Designing a nanobody against Replication protein P

The surface of Replication protein P that this nanobody covers lies near the N-terminus of the sequence shown. It is mostly helical, with adjoining loops, and mixes nonpolar side chains with lysines, serines and a threonine. All structures and binding effects here come from computer modelling, not measurement.

Target sequence: MNSKLHQAEIIKLLTPYLSLFPHSKVDSLGLVIYAKSLTELSLAQIEVAMLKLIRKVDFFPTVHQIFEEAKNLDELVNEKSLPTAEEAWGEAMEQVRKNHIYKEWQYSCDEVKEAVKLFGITELCSLKSEEVGIARAQFTKFYNSVVKRNEDKILNGQILASLPEKTLKDLKERKQSSLIQVKDILKSLKNKK

Starting nanobody: EVQLQASGGGLVQAGGSLRLSCAASGSVLHIFSNAWYRQSPGKERELVAKSDHLGTTYADSVKGRFTISNDAAKNTVDLQMNSLKPEDTAVYYCNALILADYDDDLAVVDVWGQGTQVTVSS

Numbering runs sequentially along each chain rather than following an antibody scheme. Every substitution is in the nanobody, and target residues are labelled as such. Each variant is compared with the parent sequence, the best design so far, which stays in place unless a change is stated.

1. What does p.His30Ile do in CDR1? Prediction: binding is essentially unchanged. Histidine rests against target Lys12, and isoleucine keeps that contact while also reaching target Ala8 and Ile11. Elsewhere, nanobody Leu106 loses touch with target Val32, which may offset the added nonpolar contact.

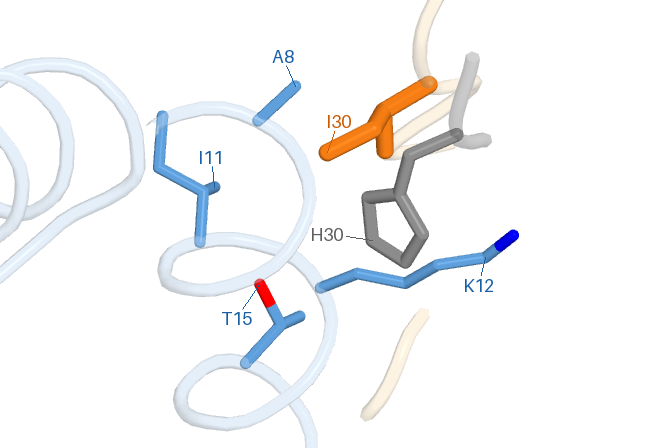
The p.His30Ile substitution beside target Ala8, Ile11, Lys12 and Thr15, with the old side chain gray, the new one orange and target residues blue. Dashes in these pictures mark polar contacts in a single prediction; only those that persist from model to model count as bonds in the text.

2. How do p.Leu97Gly and p.Asp104Glu fare together in CDR3? Prediction: the effect is neutral. Leucine only grazes target Ser28, and glycine makes no lasting contact. Glutamate gives up aspartate's salt bridge to target Lys4, merely brushing that lysine and target Glu165. CDR2 also loses contacts with target Thr15 and Ser19. These losses do not explain the unchanged outcome.

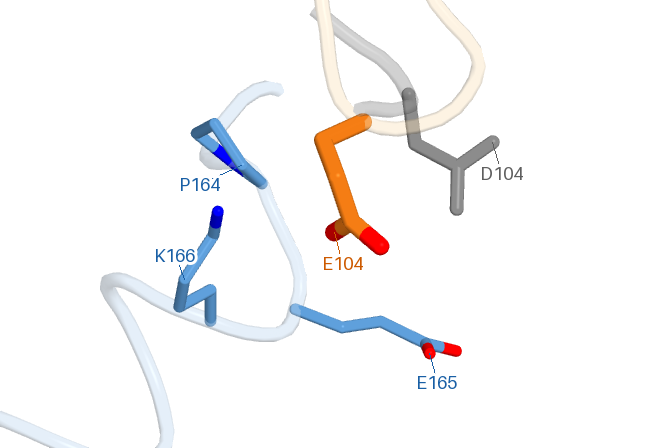
The p.Asp104Glu substitution near target Pro164, Glu165 and Lys166.

3. What follows from p.Leu99Phe with p.Val108Phe, both in CDR3? Prediction: binding is greatly diminished, and the complex cannot be modelled reliably. In the parent sequence, Leu99 lies against target Ala8 and Ile11, and Val108 against target Ser28 and Leu29. The rings may be too bulky for these spots, though the pair cannot show which is responsible.

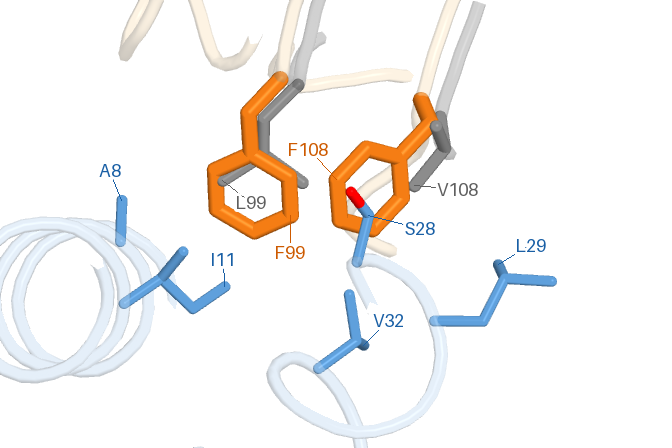
The p.Val108Phe and p.Leu99Phe substitutions overlaid on the parent pose, near target Ala8, Ile11, Ser28, Leu29 and Val32.

4. What happens with p.Leu29Tyr in CDR1 and p.Asp101Phe in CDR3? Prediction: the effect is negative, with the nanobody's placement uncertain. Its Leu29 normally touches target Ala8, while Asp101 lies along target Lys4 and forms a salt bridge with it. Crowding at the alanine or loss of the charge pair could matter, but the substitutions are not separated here.

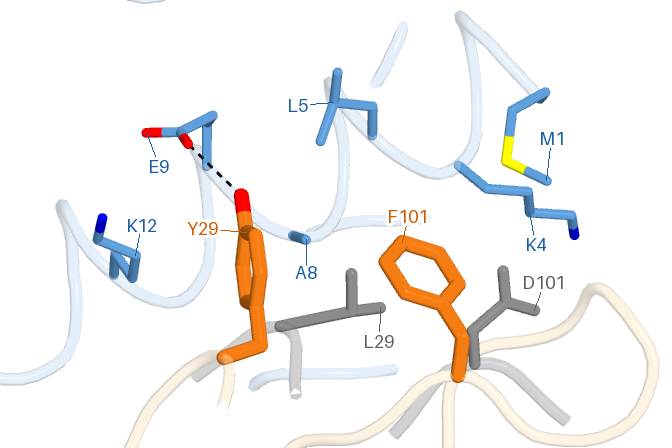
The p.Leu29Tyr and p.Asp101Phe substitutions near target Met1, Lys4, Ala8 and Lys12.

5. What comes of combining p.Leu54Arg in CDR2 with p.Asp101Tyr in CDR3? Prediction: binding is boosted, and both enter the parent sequence. Arginine trades leucine's contact with target Ser19 for a hydrogen bond to the backbone of target Pro22. Tyrosine lies against target Met1 and Lys4, and nanobody Asp105 now forms a salt bridge to that lysine, perhaps replacing the one lost. Nanobody His30 gains contact with target Thr15, while Leu106 loses its packing against target Lys4 and Val32. Neither substitution can be credited alone.

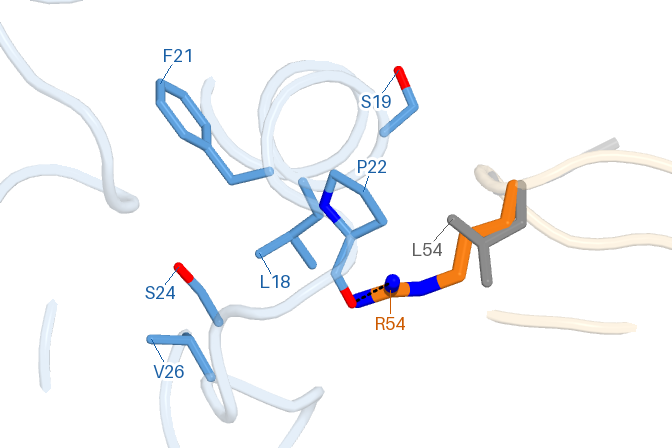
The p.Leu54Arg substitution near target Ser19, Phe21, Pro22 and Ser24.

6. How does p.Leu99Glu affect the interface? Prediction: the effect is strongly negative, and no trustworthy pose emerges. Leucine covers target Ala8 and Ile11, whose nonpolar side chains offer a carboxylate no partner. Burying a charge there is probably costly.

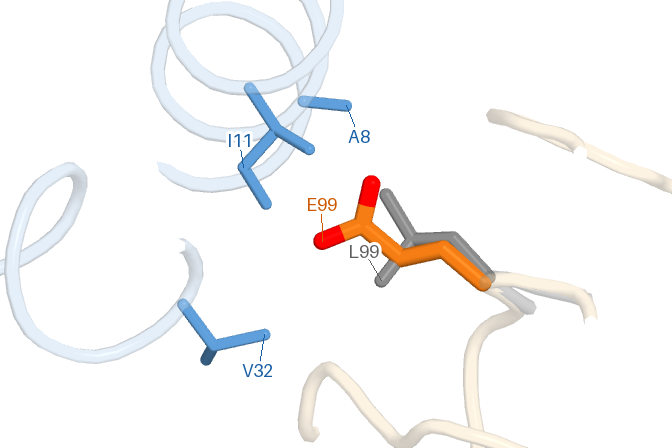
The p.Leu99Glu substitution overlaid on the parent pose, near target Ala8, Ile11 and Val32.

7. What is the result of p.Tyr101Trp? Prediction: binding falls sharply, leaving the arrangement of the complex in doubt. Tyrosine fits against target Met1 and Lys4. Tryptophan is also aromatic, but its wider, fused rings may not fit the same space.

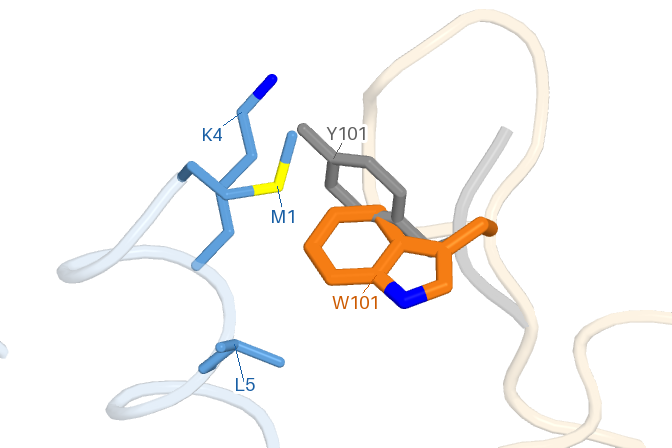
The p.Tyr101Trp substitution beside target Met1, Lys4 and Leu5.

8. What does p.His30Phe do? Prediction: the effect is positive, and Phe30 joins the parent sequence. Histidine touches target Lys12 and Thr15 and hydrogen-bonds to the threonine. Phenylalanine keeps both neighbours without that bond. Its larger, less polar ring plausibly suits the lysine's hydrocarbon stem and the threonine's methyl group.

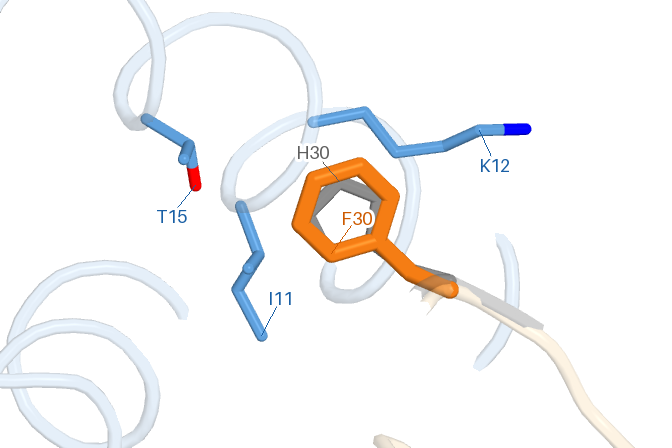
The p.His30Phe substitution beside target Ile11, Lys12 and Thr15.

9. How do p.Phe32Val in CDR1 and p.Leu106Thr in CDR3 fare together? Prediction: binding is much diminished, with no dependable pose. Phe32 spans target Ile11 and Ser28, whereas Leu106 only skims target Lys4, Gln7, Ala8 and Ile11. Losing the ring seems the likelier cause, though the more polar threonine may contribute.

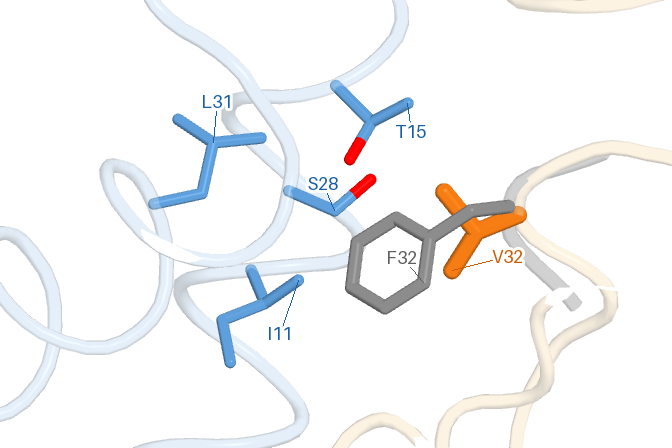
The p.Phe32Val substitution overlaid on the parent pose, near target Ile11, Thr15, Ser28 and Leu31.

10. What follows from p.His53Phe in CDR2? Prediction: there is no appreciable change. Histidine sits against target Thr15 and Leu18, and phenylalanine retains these while adding target Ser19. This spot appears to accept either ring.

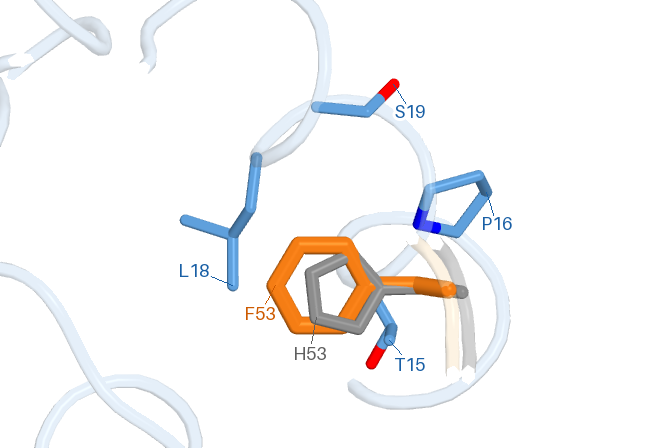
The p.His53Phe substitution near target Thr15, Pro16, Leu18 and Ser19.

11. What does p.Leu99Phe do by itself? Prediction: the effect is strongly negative. The ring keeps leucine's contact with target Ile11 but leaves Ala8 for target Ser28 and Val32. Nanobody Phe32 shifts from target Ile11 to Thr15 and Leu31, Phe30 moves from target Thr15 to Ile11, and His53 loses target Thr15. The extra bulk seems to displace its neighbours, and could alone account for variant 3.

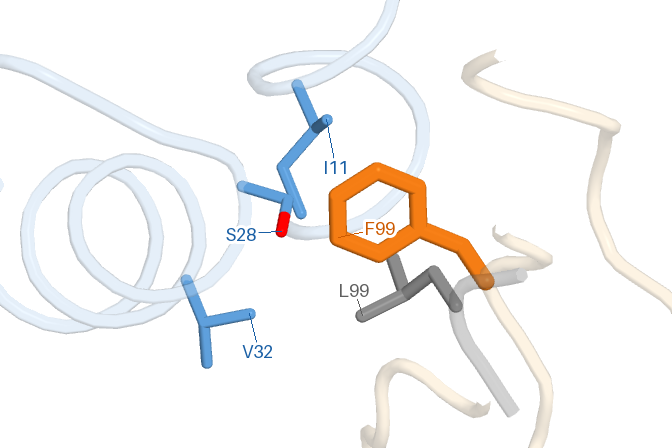
The p.Leu99Phe substitution near target Ile11, Ser28 and Val32.

12. What happens with p.Phe30Thr? Prediction: binding drops steeply, and the pose becomes unreliable. Phenylalanine covers target Lys12 and Thr15. Threonine is probably too short and polar to do so, whereas the larger histidine and the nonpolar isoleucine were both tolerated earlier.

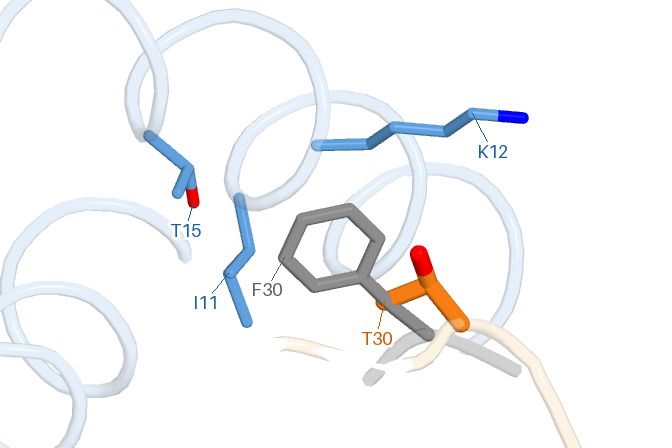
The p.Phe30Thr substitution beside target Ile11, Lys12 and Thr15.

13. And what of p.Phe30Tyr? Prediction: binding stays about level. Tyrosine keeps the contact with target Lys12 but not with Thr15. Retaining the ring appears sufficient, and the added hydroxyl brings no evident benefit.

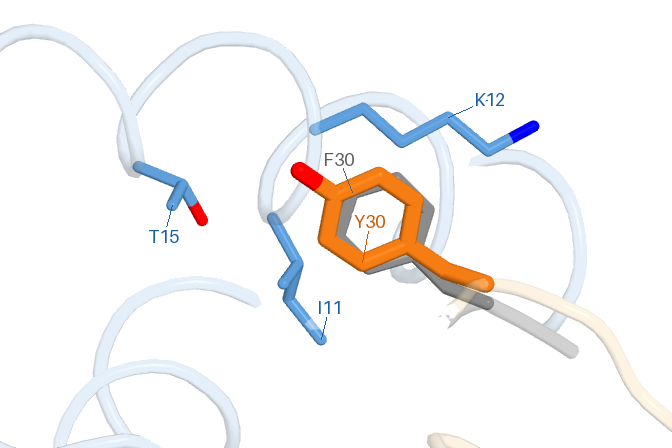
The p.Phe30Tyr substitution near target Ile11, Lys12 and Thr15.

14. What comes of pairing p.Phe32Thr with p.Val108Ile? Prediction: the effect is heavily negative, and the nanobody cannot be placed with confidence. Threonine removes the ring that meets target Ile11 and Ser28, while isoleucine adds bulk where valine meets target Ser28 and Leu29. The first is the more drastic change, but either could be at fault.

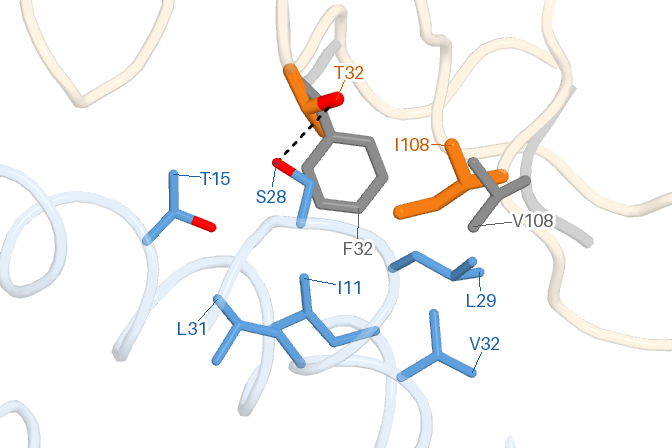
The p.Val108Ile and p.Phe32Thr substitutions near target Ile11, Ser28, Leu29 and Val32.

15. How does p.Phe32Asn fare alone? Prediction: binding is severely diminished, again without a reliable pose. A small polar amide replaces the ring lying across target Ile11 and Ser28. Together with the valine and threonine variants, this suggests that the position needs a large nonpolar side chain.

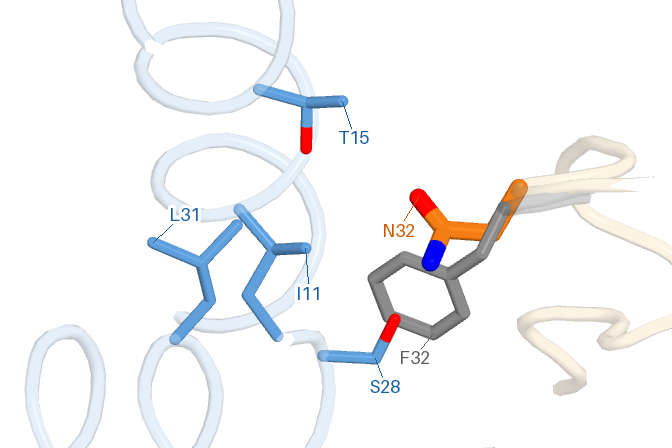
The p.Phe32Asn substitution overlaid on the parent pose, near target Ile11, Thr15, Ser28 and Leu31.

16. What is the result of p.Tyr101Phe? Prediction: the effect is negligible. Both rings rest against target Lys4, and phenylalanine also reaches target Leu5, so the hydroxyl seems dispensable. This casts suspicion on p.Leu29Tyr in variant 4, although the parent sequence differed then.

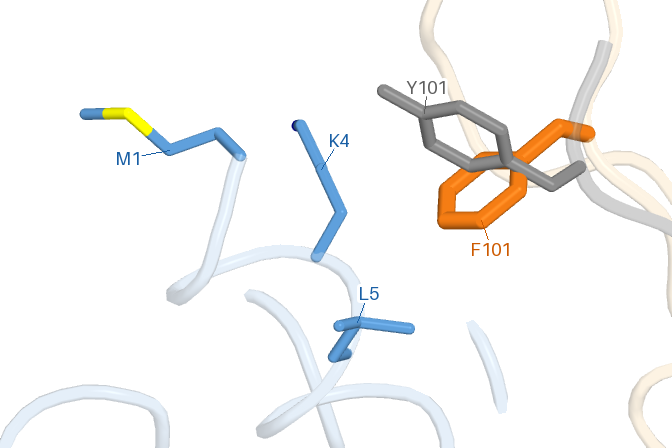
The p.Tyr101Phe substitution beside target Met1, Lys4 and Leu5.

17. What does p.Leu106Ile do? Prediction: it boosts binding and is carried forward. Leucine makes only glancing contacts, while isoleucine settles against target Lys4 and Val32, and nanobody Asp105 also gains packing against that lysine. Since these side chains are isomers, the benefit probably comes from shape, with isoleucine branching closer to the backbone.

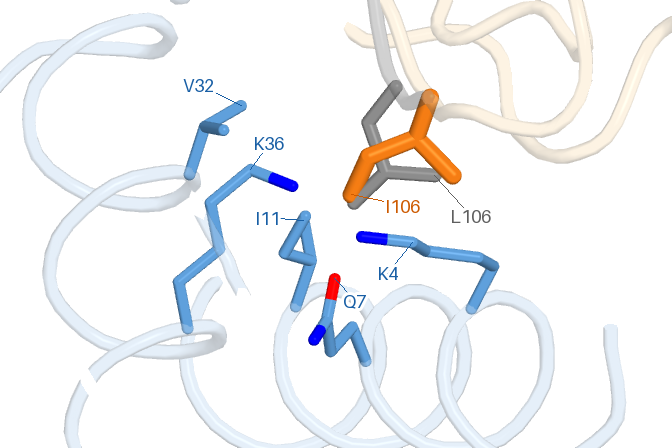
The p.Leu106Ile substitution near target Lys4, Gln7, Ile11, Val32 and Lys36.

The best design overall is variant 17, which carries p.His30Phe, p.Leu54Arg, p.Asp101Tyr and p.Leu106Ile. It is predicted to bind far better than the starting nanobody, and its modelled interface is moderately confident.

Final nanobody: EVQLQASGGGLVQAGGSLRLSCAASGSVLFIFSNAWYRQSPGKERELVAKSDHRGTTYADSVKGRFTISNDAAKNTVDLQMNSLKPEDTAVYYCNALILAYYDDDIAVVDVWGQGTQVTVSS

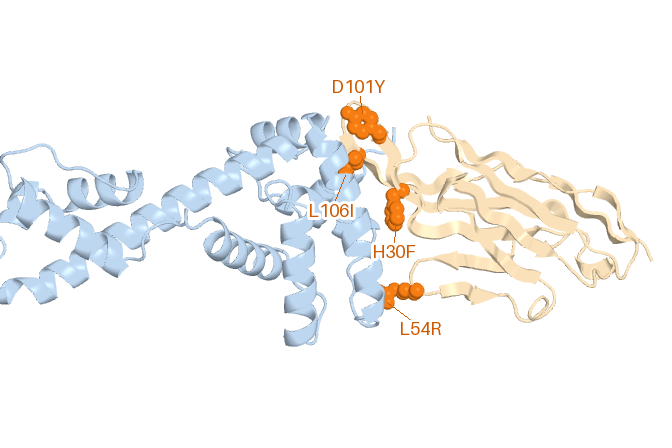
The final complex, with the target pale blue, the nanobody pale orange and side chains that differ from the start shown as orange spheres.

The predictions favor close nonpolar packing around target Ile11. Nanobody position 32 suits phenylalanine, position 99 suits leucine, and position 30 does best with phenylalanine or tyrosine over target Lys12. Nanobody Leu29 covers target Ala8 and hydrogen-bonds through its backbone to target Lys12, while Val108 meets target Ser28 and Leu29. Both are reasonable to keep, though neither was varied alone.

Around target Lys4, the predictions favor tyrosine or phenylalanine at nanobody position 101 and isoleucine at 106, with Asp105 forming salt bridges to target Lys4 and Lys36. In CDR2, position 53 accepts histidine or phenylalanine against target Thr15. The role of nanobody Arg54 is less certain, since it was never tested alone and makes no steady contact in the final model.

The changes that the predictions disfavor most clearly are a smaller side chain at nanobody position 32, threonine at 30, glutamate or phenylalanine at 99, and tryptophan at 101.